User: The target is immunity protein 27 of a polymorphic toxin system, from Sphingomonadales.

Target sequence: MMDPLLPHEIELTGKWIALDGDVQGDAVCERIDYLTEILDVVQDHPQAGGWRRLFRDPADGRYWELTYPQAELHAGGPPALRWISDDEMKQEYGFSG

Starting minibinder: MGFIKNLIRGALKRSEKNLKLGRPPISKGFIDLIAEYSDDPEAIKRLRERHEEVKHIPLISPEGKKKQEEFYEELKPVAEKILQ

Structure prediction before any mutation:
Amino acid sequence: MMDPLLPHEIELTGKWIALDGDVQGDAVCERIDYLTEILDVVQDHPQAGGWRRLFRDPADGRYWELTYPQAELHAGGPPALRWISDDEMKQEYGFSG
Amino acid sequence: MGFIKNLIRGALKRSEKNLKLGRPPISKGFIDLIAEYSDDPEAIKRLRERHEEVKHIPLISPEGKKKQEEFYEELKPVAEKILQ
């Protein structure tokens, strides 16, 4: 079982690793995949489509954004999941809770 | 050539996983990768046009999901031809 988001966490940044001539996501990628299946999907970013997505953690009400810091890579690169402040959420998504 | 084929196979696997997770399956970088090795420049042109068409559409919408699935189904055979 993967760990839930912890109170002190603010950013999870996945990485791709080379293994036996293959490229695969690291343990953080796998944890982000798990988390994005259990967090509440709120909406996609109005200008970025599915490349930026807002989630809400039902356990404590914090908001998180799924992004792709290396989106230029094939298949979008590894994902990152970062906490997003109320001010930034309002600015980027027009959402205030 | 084996290294490049492994990169393309890996990108296809990630695109399919991304679709399953409701994420965008295809980046510009994937199109750039297959464009380097494809012998079908018209197919690449159509893929770039489709990418511009869909990249801003919310993927959580039914329309966005359908368009991204169709986009992947257009890219997949182009990539697989390189793997032959």
């Amino acid at each position: 079982m993967m760990d839930p988001l912890l109170p002190h966490e603010i950013e999870l940044t996945g990485k791709w690793i080379a293994l036996d001539g293959d490229v695969q996501g690291d343990a953080v990628c796998e944890r982000i995949d798990y988390l994005t299946e259990i967090l509440d999907v709120v909406q996609d970013h109005p200008q970025a489509g599915g490349w930026r997505r807002l989630f809400r953690d039902p356990a404590d009400g914090r908001y998180w954004e799924l992004t792709y810091p290396q989106a230029e890579l094939h298949a979008g690169g590894p994902p990152a999941l970062r906490w997003i402040s109320d001010d930034e959420m309002k600015q980027e998504y027009g959402f205030s809770g | 050539m084996g290294f490049i084929k492994n990169l393309i196979r890996g990108a296809l696997k990630r695109s399919e996983k991304n679709l399953k997770l409701g994420r965008p399956p295809i980046s510009k970088g994937f199109i750039d990768l297959i464009a380097e090795y494809s012998d079908d420049p018209e197919a690449i042109k159509r893929l770039r046009e489709r990418h511009e068409e869909v990249k801003h559409i919310p993927l959580i919408s039914p329309e966005g999901k359908k368009k991204q699935e169709e986009f992947y189904e257009e890219l997949k055979p182009v990539a697989e031809k390189i793997l032959q």

Model: All structures and binding outcomes here come from computation rather than measurement.

User: What happens if the binder's His56 goes to Asn, Pro58 to Ser and Ile60 to Leu?

Model: This step is predicted to be helpful and becomes the parent sequence. In this binder loop, Ser58 hydrogen-bonds to the target's Asp44, which proline's side chain cannot do. Asn56 keeps a bond to the backbone of target Gln47 and settles against Ala48. Leu60 covers the target's Val41, Gln43, Asp44 and Arg53, as isoleucine does, though backbone bonds to Asp44 are lost. The serine may explain the gain, but no swap is isolated.

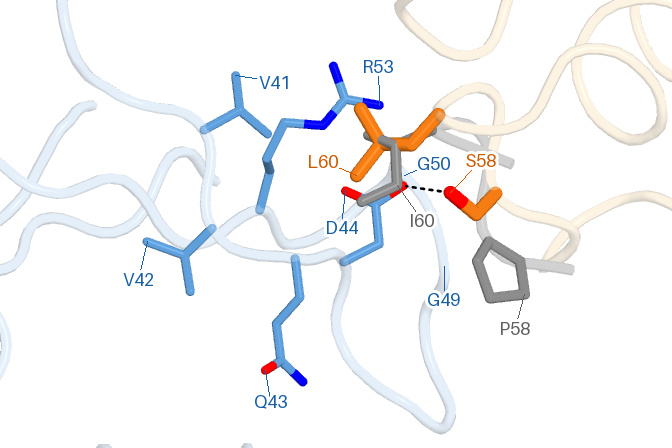
Ile60 to Leu and Pro58 to Ser near the target's Val41, Asp44 and Arg53, with old side chains gray, new ones orange and target residues blue. These views use one predicted model apiece and draw its polar contacts as dashes; the discussion ignores those that don't recur across predictions.

User: How about Lys17 to Tyr, Arg23 to Tyr and Pro24 to Trp?

Model: The combination is predicted to be very harmful. Lys17, in the first helix, and Arg23, in the following loop, both form salt bridges with the target's Asp33, which neutral tyrosines cannot replace. Trp24 reaches target Tyr68, apparently too little compensation.

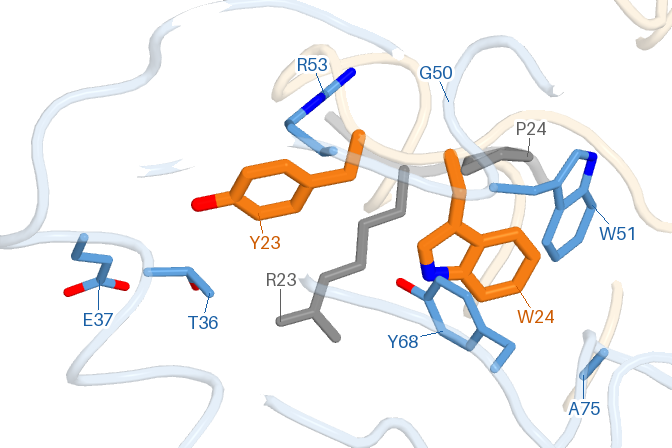
Pro24 to Trp and Arg23 to Tyr, with the target's Thr36, Trp51 and Tyr68.

User: And Arg23 to Tyr, Phe30 to Met, Leu60 to Asn and Leu75 to Phe?

Model: These are predicted to be very harmful, and the binder has no reliable placement. In the parent, Arg23 pairs with target Asp33, Phe30 rests on target His74 and Leu60 covers target Val41, while Leu75 has no lasting contact. Losing charge and nonpolar surface together could be responsible.

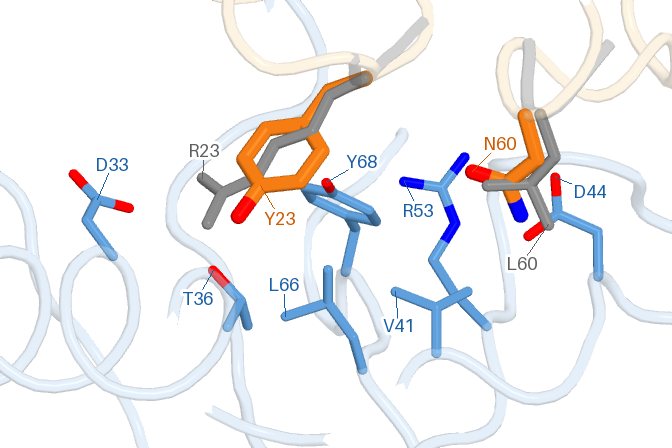
Arg23 to Tyr and Leu60 to Asn, overlaid on the parent's pose, near the target's Asp33, Thr36 and Val41.

User: What about Arg14 to Lys, Arg23 to Thr, Pro24 to Val and Ser27 to Asp?

Model: The predicted effect is harmful. The binder shifts position, and Lys14 gives up arginine's hold on the target's Trp16 and Val23, suggesting that charge alone is insufficient there. Thr23 loses the bridge to target Asp33, as does the unchanged Lys17. Val24 and Asp27 both lie against target Trp51, without rescuing the step.

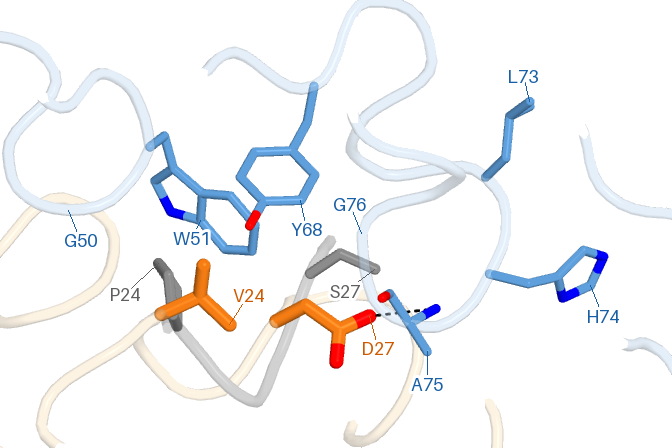
Ser27 to Asp and Pro24 to Val beside the target's Trp51, Tyr68 and Ala75.

User: Next, Leu21 to Gln, Pro24 to Phe, Asn56 to Gln and Ser58 to Lys?

Model: This set is predicted to be severely harmful, leaving no dependable model of the complex. In the parent, Leu21 meets target Asp33, Pro24 lies on target Gly50 and Trp51, and Asn56 and Ser58 bond to target Gln47 and Asp44. Which swap matters most is unclear.

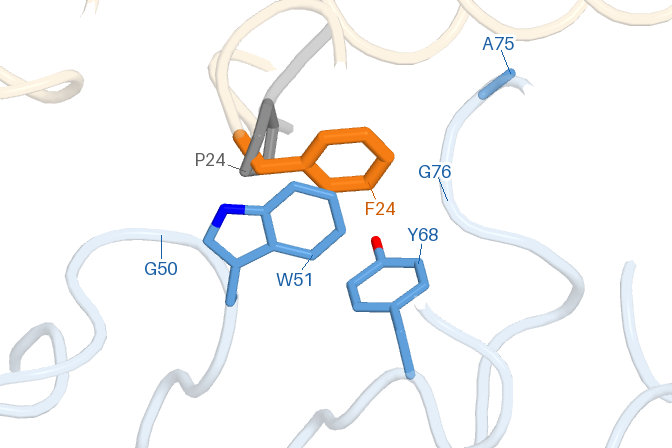
Pro24 to Phe near the target's Gly50, Trp51 and Tyr68.

User: What of Leu7 to Ala, Arg14 to Ile and Ser58 to Phe?

Model: Together they are predicted to be harmful. Ile14 still touches target Trp16 but cannot supply arginine's hydrogen bond to the backbone of target Val23. Phe58 likewise leans on target Asp44 without bonding to it. Position 7 only grazes the target either way, so the lost polar contacts are likelier causes.

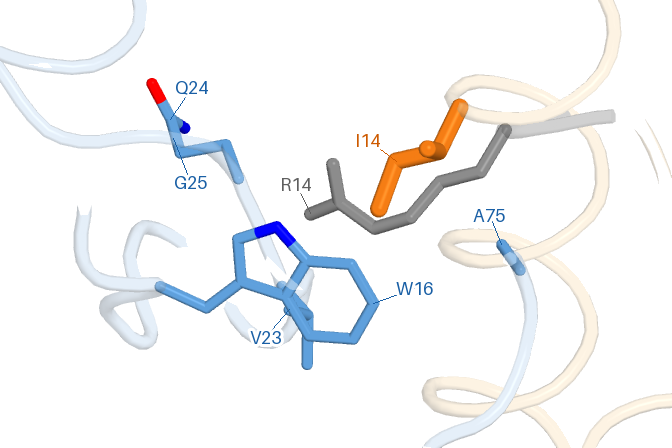
Arg14 to Ile among the target's Trp16, Val23 and Ala75.

User: And Pro24 to Lys with Asn56 to Thr?

Model: The pair is predicted to be harmless, with no clear gain, so the parent stays. Lys24 keeps contact with target Trp51 and bonds to the backbone of Ala75 and Gly77. Thr56 trades a bond to target Gln47 for a backbone bond to Gly50. The binder's Arg23 loses target Thr36 but gains Glu37, so the exchanges seem to balance.

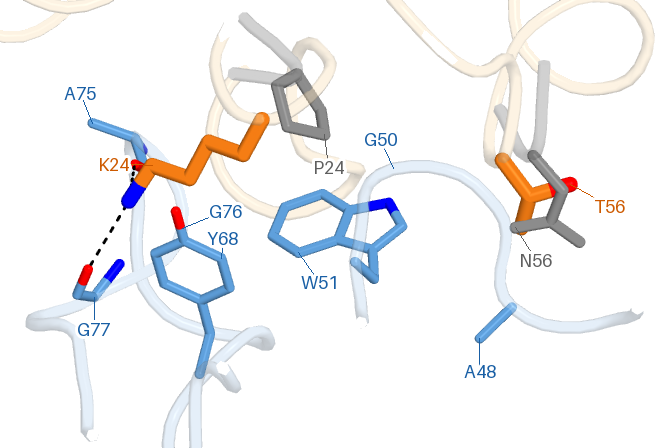
Pro24 to Lys and Asn56 to Thr around the target's Gly50, Trp51 and Ala75.

User: How do Ile26 to Val, Leu59 to Pro, Gln68 to His and Phe71 to Leu fare?

Model: They are predicted to be helpful, and all enter the parent sequence. Pro59 sits on target Gly50, whereas leucine only skims Asp44 and Arg53, and it may stiffen the loop. Val26 hardly reaches the target, and positions 68 and 71, in the fourth helix, make no lasting contact. Elsewhere, binder Asn6 and Leu7 gain target Gly21 and Val23, while binder Arg14 and Phe30 lose Val23 and His74. The credit cannot be divided.

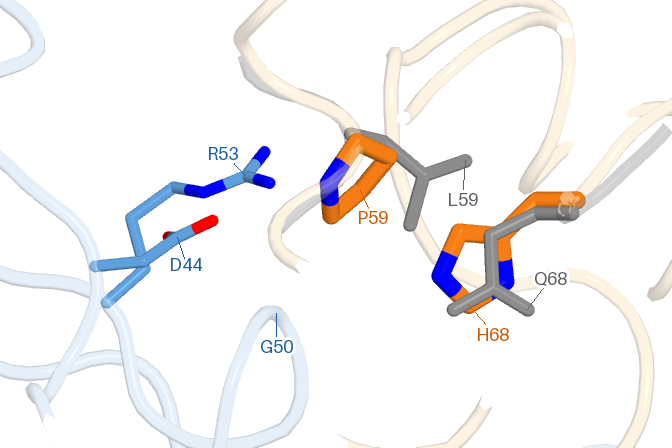
Leu59 to Pro and Gln68 to His, with the target's Asp44, Gly50 and Arg53.

User: What about Lys17 to Arg and Ser58 to Asp?

Model: This step is predicted to be strongly harmful, and no trustworthy pose emerges. Arginine could in principle keep lysine's bridge to target Asp33. Asp58, however, would put a negative charge where serine bonds to target Asp44, so repulsion is a plausible, unproven cause.

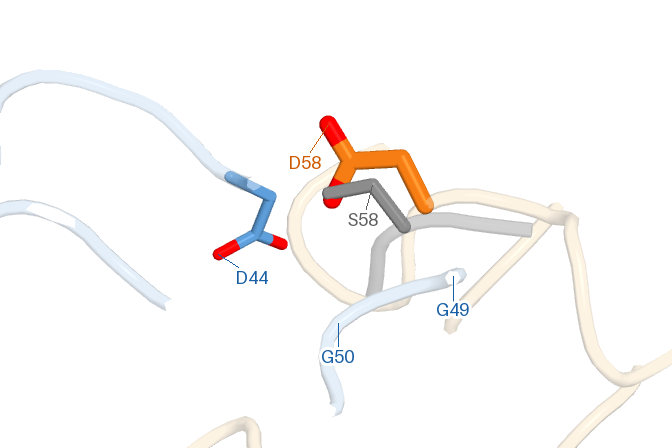
Ser58 to Asp beside the target's Asp44, Gly49 and Gly50.

User: And Asn6 to Gln with Arg23 to Trp?

Model: The two are predicted to be very harmful. Trp23 retains contact with target Leu66 but loses the salt bridge to Asp33 and the hydrogen bond to Thr36. Gln6 loses asparagine's bond to the backbone of target Gly21. Bulk appears to be a poor substitute for arginine's charge.

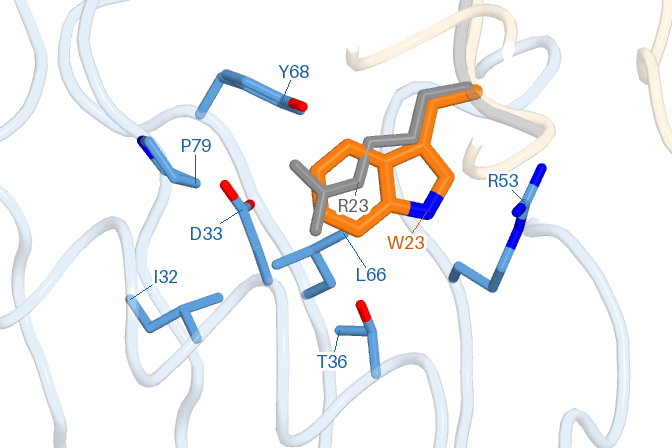
Arg23 to Trp among the target's Asp33, Thr36 and Leu66.

User: Now Asn6 to Tyr, Gly10 to Ile, Lys17 to Trp and Lys55 to Trp?

Model: The outcome is predicted to be harmful. Tyr6 bonds along the target backbone from Gly21 to Val23, Ile10 meets target Val23, and Trp55 adds contact with target Ala48 and Trp51. But Trp17 offers target Asp33 only a hydrogen bond, and binder Lys13 loses its bridge to target Asp22. The lost charge pairs may outweigh the added surface.

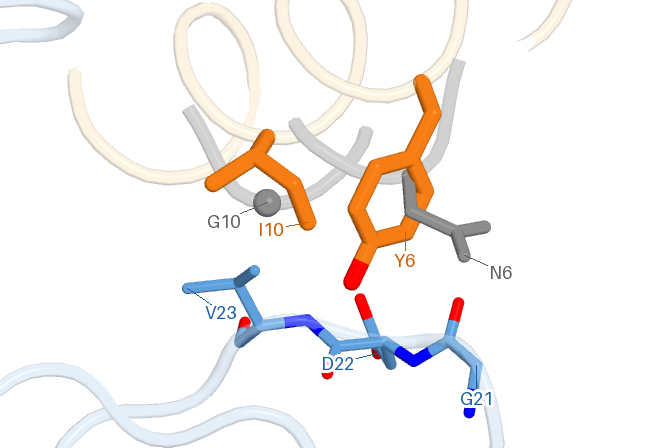
Asn6 to Tyr and Gly10 to Ile along the target's Gly21, Asp22 and Val23.

User: What do Ala11 to Leu and His51 to Phe do?

Model: They are predicted to be helpful and join the parent sequence. From the first helix, Leu11 reaches the nonpolar ring of target Trp16, which alanine seems too short to do. The binder's Phe51, in the third helix, only brushes the target's Trp51. Binder Lys28 and Gly29 also gain target Glu72 and Ala71. Leucine offers the clearer explanation, though it is not tested alone.

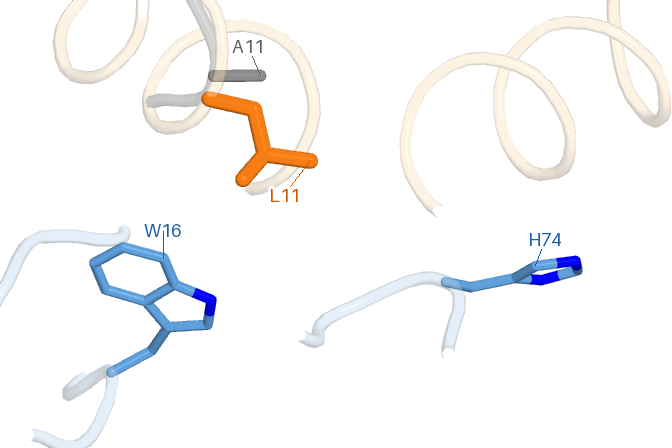
Ala11 to Leu near the target's Trp16 and His74.

User: How about Lys13 to Gln, Leu21 to Val, Phe30 to Tyr and Pro59 to Ser?

Model: The prediction is that they are very harmful. Gln13 drops the salt bridge to target Asp22, and the shorter Val21 no longer reaches target Asp33 and Glu37. Ser59 exchanges target Gly50 for bonds to Asp44 and Arg53, while Tyr30 makes little contact. The first helix's losses may dominate.

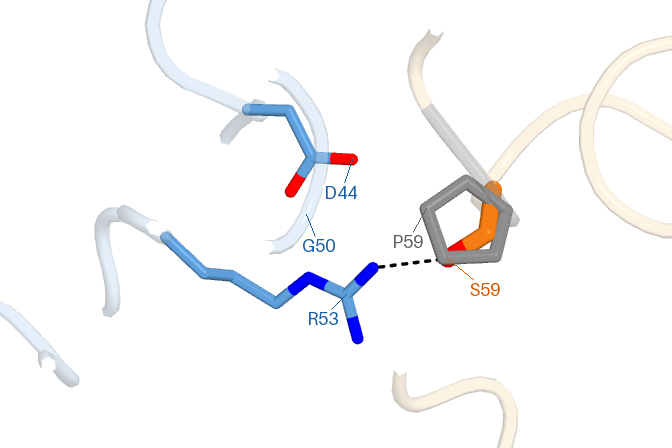
Pro59 to Ser with the target's Asp44, Gly50 and Arg53.

User: And Leu11 to Ala with Lys13 to Leu?

Model: This pair is predicted to be severely harmful. Ala11 lets go of target Trp16, and uncharged Leu13 cannot pair with target Asp22. The earlier parents also carry Ala11, so the lysine may matter considerably, although the effects are not separated.

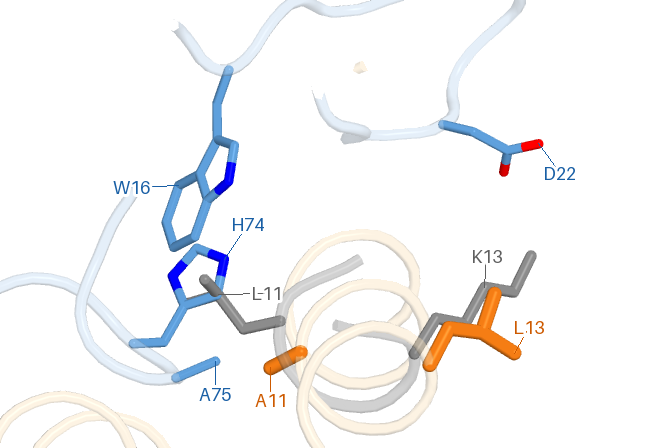
Leu11 to Ala and Lys13 to Leu near the target's Trp16 and Asp22.

User: What about Leu21 to Gln and Phe51 to Tyr?

Model: These swaps are predicted to be very harmful. Gln21 hydrogen-bonds to target Glu37 but gives up leucine's close fit against Asp33 and Glu37, and the binder's Arg23 loses target Thr36. Tyr51 remains marginal. Leucine's shape may matter more than a polar bond, even beside acidic residues.

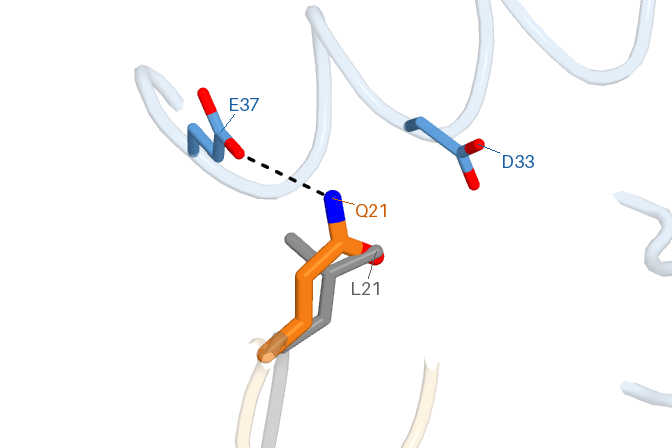
Leu21 to Gln beside the target's Asp33 and Glu37.

User: And Lys28 to Glu with Ser58 to Thr?

Model: The step is predicted to be harmful. Thr58 preserves the hydrogen bond to target Asp44. Glu28, in the second helix, loses contact with target Glu72, perhaps through charge repulsion. The binder's Leu11 also loses target Trp16, which these local changes do not readily explain.

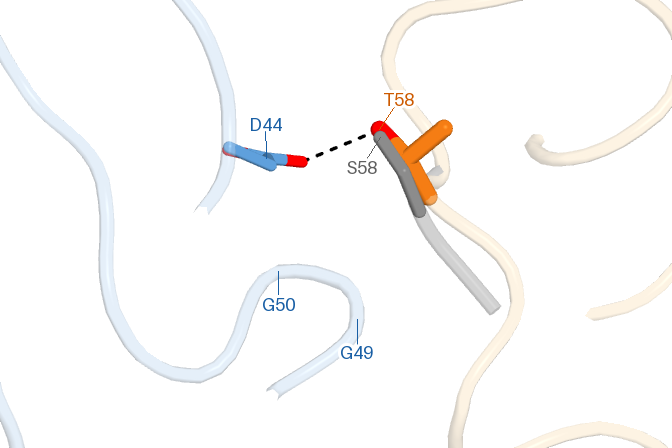
Ser58 to Thr near the target's Asp44, Gly49 and Gly50.

User: Which design comes out best, and what does this target want?

Model: The parent sequence formed by Ala11 to Leu and His51 to Phe is best. It is predicted to bind far better than the start, with a confidently modelled interface.

Final sequence: MGFIKNLIRGLLKRSEKNLKLGRPPVSKGFIDLIAEYSDDPEAIKRLRERFEEVKNISPLSPEGKKKHEELYEELKPVAEKILQ

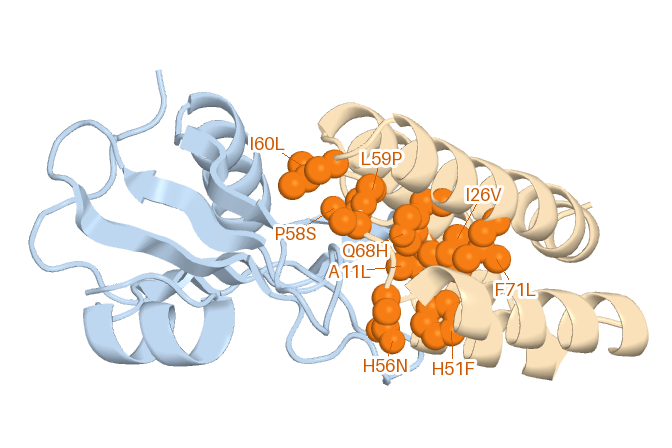
The final complex, with the target pale blue, the binder pale orange and side chains that differ from the start as orange spheres.

The predictions favor positive binder side chains facing the target's acids: Lys13 at Asp22, and Arg14, Lys17 and Arg23 at Asp33, with Arg23 also reaching Thr36 and Leu66. They favor binder leucines at 11 against target Trp16, at 21 against Asp33 and Glu37, and at 60 over Val41 and Arg53. A small hydrogen-bond donor, Ser58, suits target Asp44, with Pro59 on Gly50. Binder positions 24 and 56 allow some variation.

They disfavor replacing those positive residues with neutral ones, even large aromatics, shortening Leu21 or making it polar, and placing acids opposite the target's Asp44 or Glu72. Because every step combines swaps, each preference remains an inference.